Target, a putative quinol monooxygenase from Uliginosibacterium paludis: MRPERELSSGGVPRRSQLPHCRLLQSKRNGNVMEAIHLLVLIETQPGKRAIQIEAFEALRPLVLAEPGCIQYELFSDDEDENRFILVEKWASREALVAHGKTAHMVAAVARNPGFRAKPASVIRMSPVGN

Starting antibody Fv: VH: EVQLVESGPSLVKPSQTLSLTCSVTGDSVTRRIWNWIRKFPGNKLEFMGYIDWLEDTEYKPSLKSRISITRDTSKNQYFLQLNSVTAEDTATYYCARSYGNYPGEPLSFDYWGQGTSVTVSS VL: DIQMTQTTSSLSASLGDGITISCRASQDVRNSLNWYQQKPDGTVKLLIYYASLLLSGVPSRFSGSGSGTDYSLTISNLEQEDIATYFCQQSLSFPPTFGGGTKLEIK

Computed backbone of the complex, before any changes:
């Protein structure tokens, strides 16, 4: 089991009898270092698909330069041309909170309703399998 | 179907703490942005603050020194505490869900409770 | 804070008429403007998001328009169920702020 992970969910099971696993012990009080994984559901207004793609392409380099941004990728729903899935990974809760307050995100969220059908819907998710 | 129901005292004395509960059904307090809004006599609405799914809170600056919003995941509830109340805090208090939940999204309120009337009087 | 003004505090109109409710912001809110309906029983409903986007389930006789500092809610073909107070709200700048409301009565 790697630490860290760096990464790591702390589920510490019977394997806590292993000395290394015990040293990596639960981070209940210090969980600030766990990565956050987001699935963001996006729907555009009819005919506004290209604007969503252009907005993402302009925004992505700025977001990737933020402290703690690990992943920021936009995918198209193959069955609905007006739906997208944005996949995000952040090094910490604090990085994600700071992300929402950046000047480029404040500007982007103010413009998004001009081409989106509704606000984005965020699902926080966890990796399966440690 | 999402439903929000406010509960708490209808009468509070000046200088005391107003404590209200919002009970949520049809959704989870861990998935959205949850707000408190009040309506004064004369139809004036005031946004008070929120708690989001990251447990980040933001408060109207004029209330910041005396307001606290918290949640209880096991009961699917969130709470308002307003300290040191005066007659000017007399209002109908609403809990409300934000339409979007992405951090930093503009606040729009798609589901509201029916409101609970609170009078602050000696 | 951005101040929101609804100068008309009440309106009276006949069934089947159209009406327009106005809302003015103290500064440009860049279409970050919502409309709410509060029925006499106290229930509140979000009607319009981002100046003109109609929420699902809201009748198409409701529409929103405007830009900059001046916004309007239009209700065509008024029905009895439209008796309510209507509020605008800006969401550009924290804290979000509301207009004073416009009460609609039907005669």

The site spans target strands (L38, V40, E88, V122, R124), a largely helical stretch from R93 to P113, and the loop from R116 to A120. In the starting design, VH CDR-H2 meets target L38, R93, L96, K101, V122 and R124. CDR-H3 places VH Y102 against target V40, E88, H99, M105 and V122, while VL Y49 and Y50 rest on target P113. Numbering is sequential along each chain. All structures and effects on binding described here are computed predictions, not laboratory measurements.

Trial 1 makes the CDR-H3 swap VH Y99K, and computed binding goes down sharply from the start. The tyrosine lies against target P119, whereas the lysine finds no lasting partner. The pose shifts, and VH Y102 loses its packing on target H99 and M105. An aromatic face probably suits the proline ring better than a flexible, charged chain does.

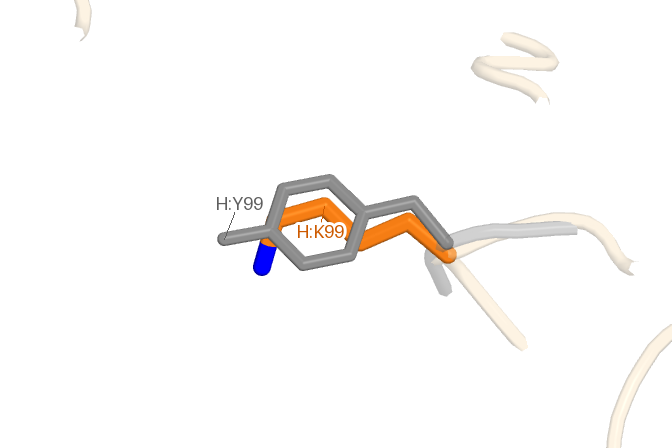
VH Y99K, with the old binder laid onto the new pose, the old side chain gray and the new one orange; target residues, blue in close-ups, are too distant to appear here. Throughout, dashed lines are the polar contacts of just the one model drawn; the text counts only contacts that most of the models share.

Trial 2, VL Y50R in CDR-L2, is predicted to diminish binding. Arginine keeps the tyrosine's contact with target P113 but not with G114. Elsewhere, VL L53 gains target A117 and VH P103 leaves target L96. A proline and glycine surface offers no negative charge for arginine and may prefer a flat ring.

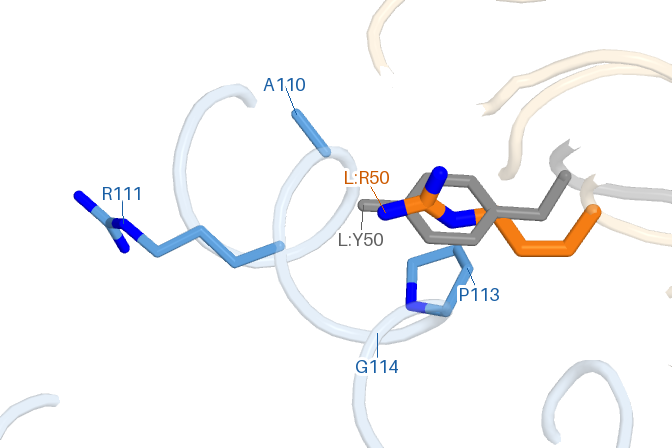
VL Y50R beside target A110, R111, P113 and G114.

Trial 3 pairs VH D56Q in CDR-H2 with VH P103H in CDR-H3, and the predicted effect is negative. The aspartate's salt bridge to target R93 gives way to glutamine packing on target V97, and histidine does not replace the proline's contact with target L96. Nearby VH Y102 and P106 also lose packing. Either swap could contribute.

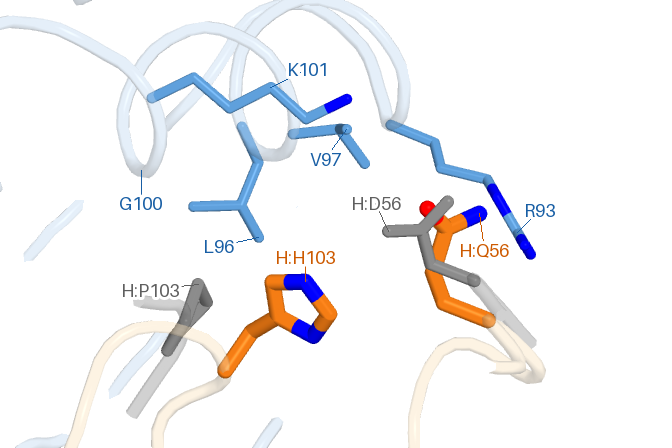
VH D56Q and P103H with target R93, L96, V97, G100 and K101.

In trial 4, VH D56E with VH N101D in CDR-H3 is predicted to be neutral, so the start remains the running best. Glutamate preserves the salt bridge to target R93 and reaches V97. Aspartate, like asparagine, hydrogen bonds to the backbone of target V122, and it adds packing on target S121. These conservative swaps retain the polar contacts, which may explain the tolerance, although VH P103 loses target L96.

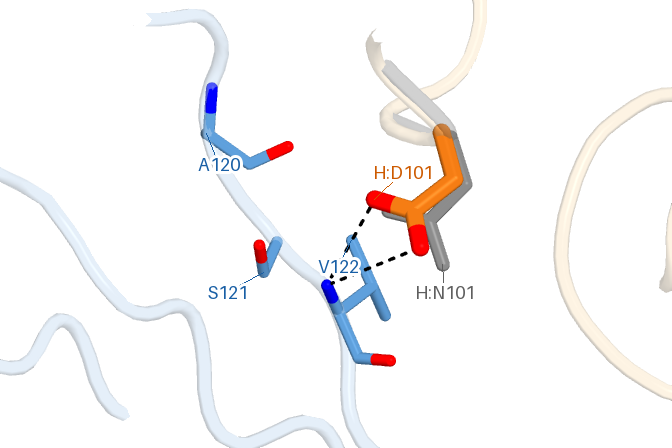
VH N101D alongside target A120, S121 and V122.

Trial 5 tests VH P103H alone, which is predicted to be strongly deleterious. Contact moves from target L96 to G100, and VH P106 comes away from target V109. Proline may supply both a compact nonpolar surface and a restraint on loop shape. The contacts do not explain why the penalty is smaller when VH D56Q is also present.

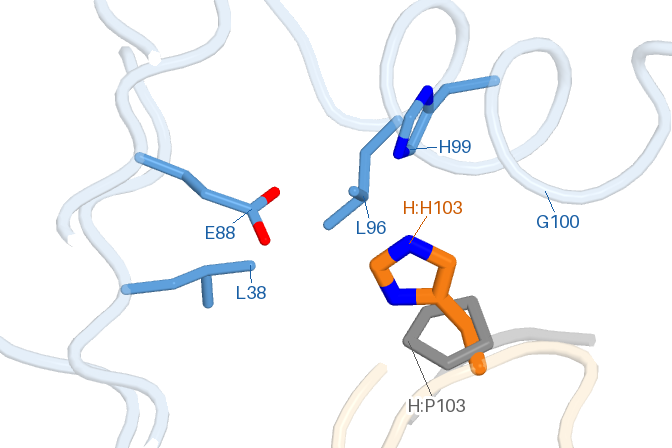
VH P103H among target L38, E88, L96, H99 and G100.

Trial 6 combines VH T30S and VH I33V in CDR-H1, and computed binding goes up. Each side chain loses one carbon, and neither position holds a steady contact with the target before or after. An indirect effect on neighbouring loops is possible, but the contacts offer no explanation, and neither swap can be credited alone. Both enter the running best.

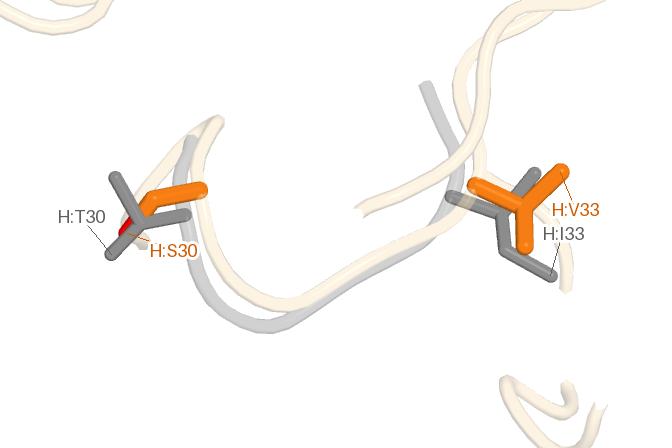
VH T30S and I33V, with no target residue near enough to draw.

The CDR-H3 swap VH S108I, in trial 7, is predicted to boost binding. Serine has no stable partner, and isoleucine only grazes target P119. Around it, however, VH N101 gains a backbone-to-backbone hydrogen bond with target A120, VH Y99 reaches target K118, and VH L54 packs against target R93. Some packing is lost, including that of VH Y102 on target M105. The branched side chain may help seat CDR-H3 along the target loop. The swap is carried forward.

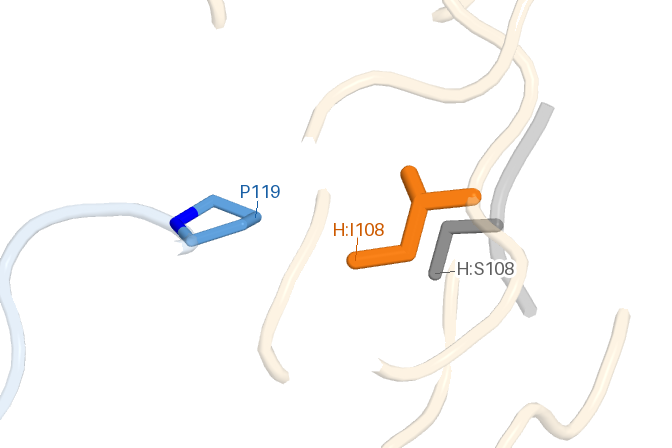
VH S108I near target P119.

Trial 8, VH E105D in CDR-H3, leaves computed binding essentially unchanged and is not kept. Glutamate lies on target P119 and hydrogen bonds to the backbone of A120, while the shorter aspartate merely brushes these residues and target V109. The glutamate's contacts therefore seem to add little net benefit.

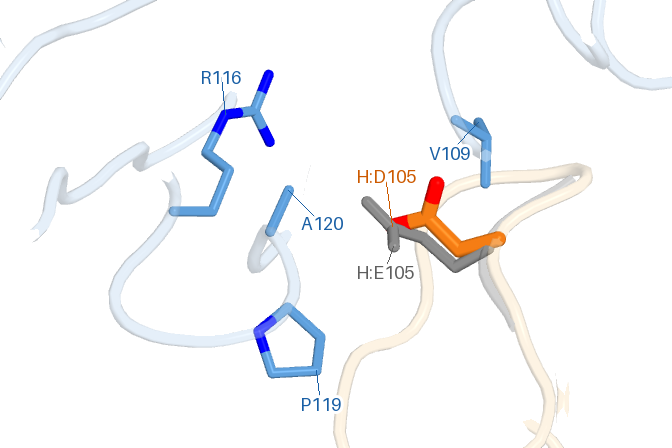
VH E105D with target V109, R116, P119 and A120.

For trial 9, VH P103T with VL L53I in CDR-L2, the predicted effect is strongly negative. Threonine meets target M105 instead of L96, and isoleucine keeps target A117 while adding Q45. The pose shifts, breaking the salt bridge from VH D56 to target K101 and the hydrogen bonds from VH N101 to target A120 and VH Y102 to target H99. This fits a structural role for the proline, though the swaps are not separated.

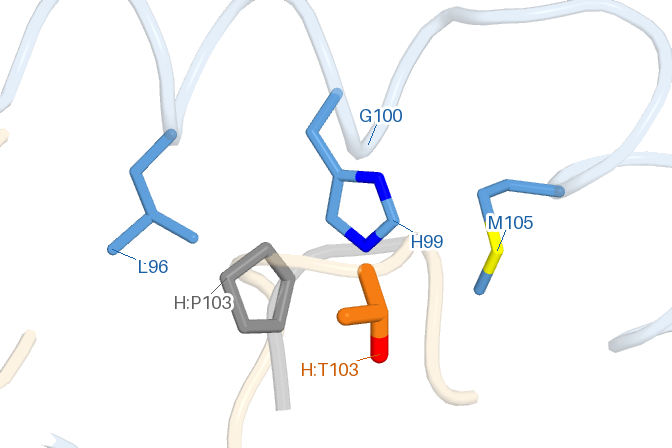
VH P103T beside target L96, H99, G100 and M105.

Trial 10 introduces VH E58N in CDR-H2 and VH G100V in CDR-H3, and computed binding goes down steeply. Neutral asparagine gives up the salt bridge to target K101. Valine presses on target P119, which glycine only skims, but VH N101 and E105 both lose their hydrogen bonds to target A120. Lost charge pairing, crowding of the loop, or both could be responsible.

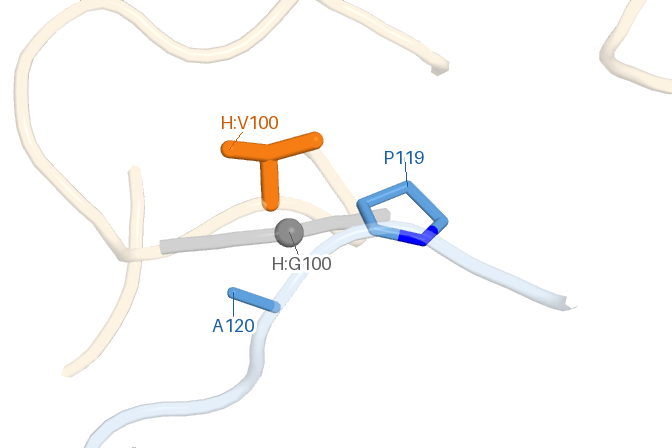
VH G100V next to target P119 and A120.

In trial 11, VH G100Q and VL L53F together are predicted to diminish binding greatly. Glutamine settles on target P119, while VH Y99 loses target K118 and P119 and VH N101 loses its backbone bond to target A120. Phenylalanine retains target A117 and adds Q45. As with valine, a side chain at VH position 100 may hold CDR-H3 off the target backbone, although neither variant is tested alone.

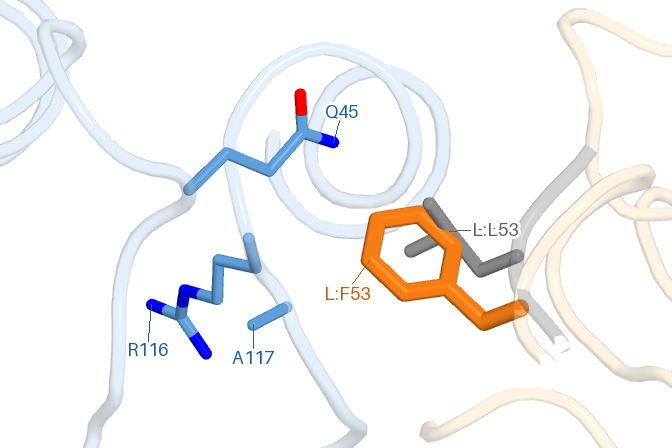
VL L53F with target Q45, R116 and A117.

Trial 12 joins VL S32V in CDR-L1 to the framework swap VL Y49K, a pair predicted to be highly deleterious. Valine loses the serine's faint contact with target P113. Lysine reproduces neither the tyrosine's hydrogen bond to the backbone of target A117 nor its packing on A117 and K118. The tyrosine is plausibly the greater loss, and a positive charge may be unwelcome near target K118.

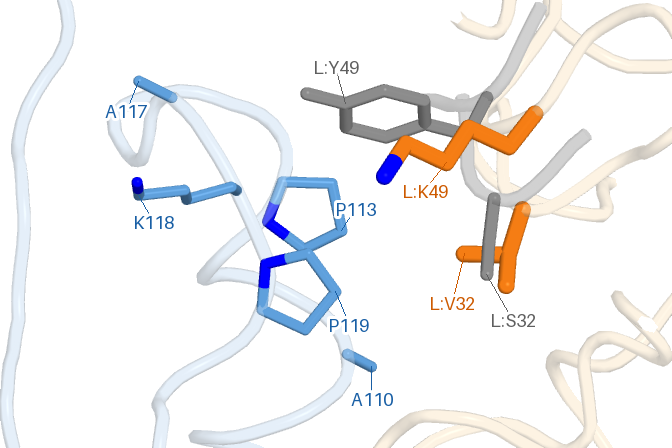
VL S32V and Y49K with target A110, P113, A117, K118 and P119.

With VH E58R and VL Y50I in trial 13, computed binding goes down. The charge reversal removes the salt bridge to target K101. In the running best, VL Y50 spans target P113, R116, K118 and P119, whereas isoleucine reaches only P113. The backbone bond between VH N101 and target A120 also disappears. Each swap gives up contacts, so their shares are unclear.

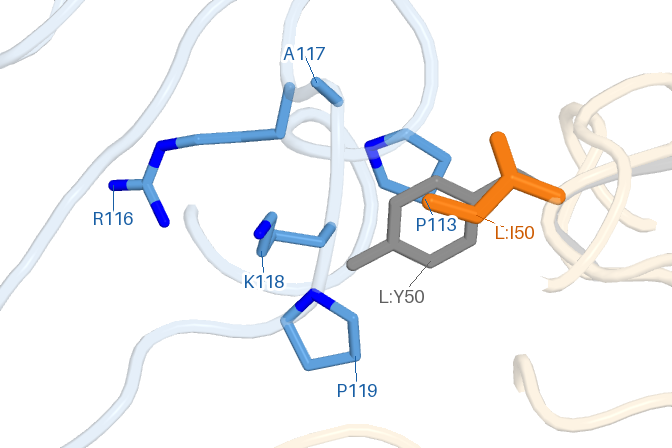
VL Y50I with target P113, R116, A117, K118 and P119.

Trial 14 makes the single swap VL Y50V, and the predicted effect is large and negative. Valine keeps only target P113. VL Y49 loses target K118, VL L53 loses target A117, and VH N101 loses its bond to target A120. The broad tyrosine ring thus appears to support its neighbours as well. Why valine fares worse than the pair containing isoleucine is uncertain.

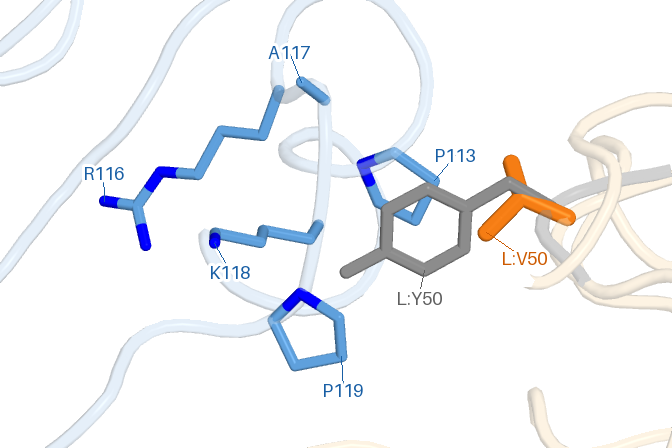
VL Y50V beside target P113, R116, A117, K118 and P119.

The overall best design carries VH T30S, I33V and S108I. It is predicted to bind better than the start, and its interface is modelled with confidence.

Final sequence: VH: EVQLVESGPSLVKPSQTLSLTCSVTGDSVSRRVWNWIRKFPGNKLEFMGYIDWLEDTEYKPSLKSRISITRDTSKNQYFLQLNSVTAEDTATYYCARSYGNYPGEPLIFDYWGQGTSVTVSS VL: DIQMTQTTSSLSASLGDGITISCRASQDVRNSLNWYQQKPDGTVKLLIYYASLLLSGVPSRFSGSGSGTDYSLTISNLEQEDIATYFCQQSLSFPPTFGGGTKLEIK

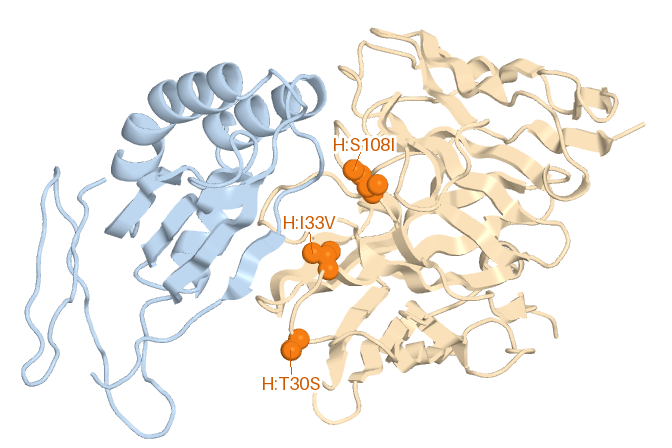
The whole final complex, with the target pale blue, the binder pale orange and side chains that differ from the start as orange spheres.

The predictions favor tyrosines at VH 99, VL 49 and VL 50 against the target segment from P113 to P119, where every tested design with a basic or aliphatic replacement fares worse. In CDR-H3 they favor proline at VH 103 against target L96, isoleucine at VH 108, and probably glycine at VH 100, which may let VH N101 pair with the backbone of target A120. The smaller VH S30 and V33 are favored as a pair, without steady target contact.

Facing target R93 and K101, acidic residues at VH 56 and 58 appear preferable to neutral or positive ones, though that evidence comes from paired swaps. VH W53, L54 and Y102 supply further modelled packing and hydrogen bonds but are never varied. Conservative changes at VH 56, 101 and 105 are tolerated. The predictions weigh against removing the tyrosine rings, giving up the salt bridges, or replacing VH G100 and P103.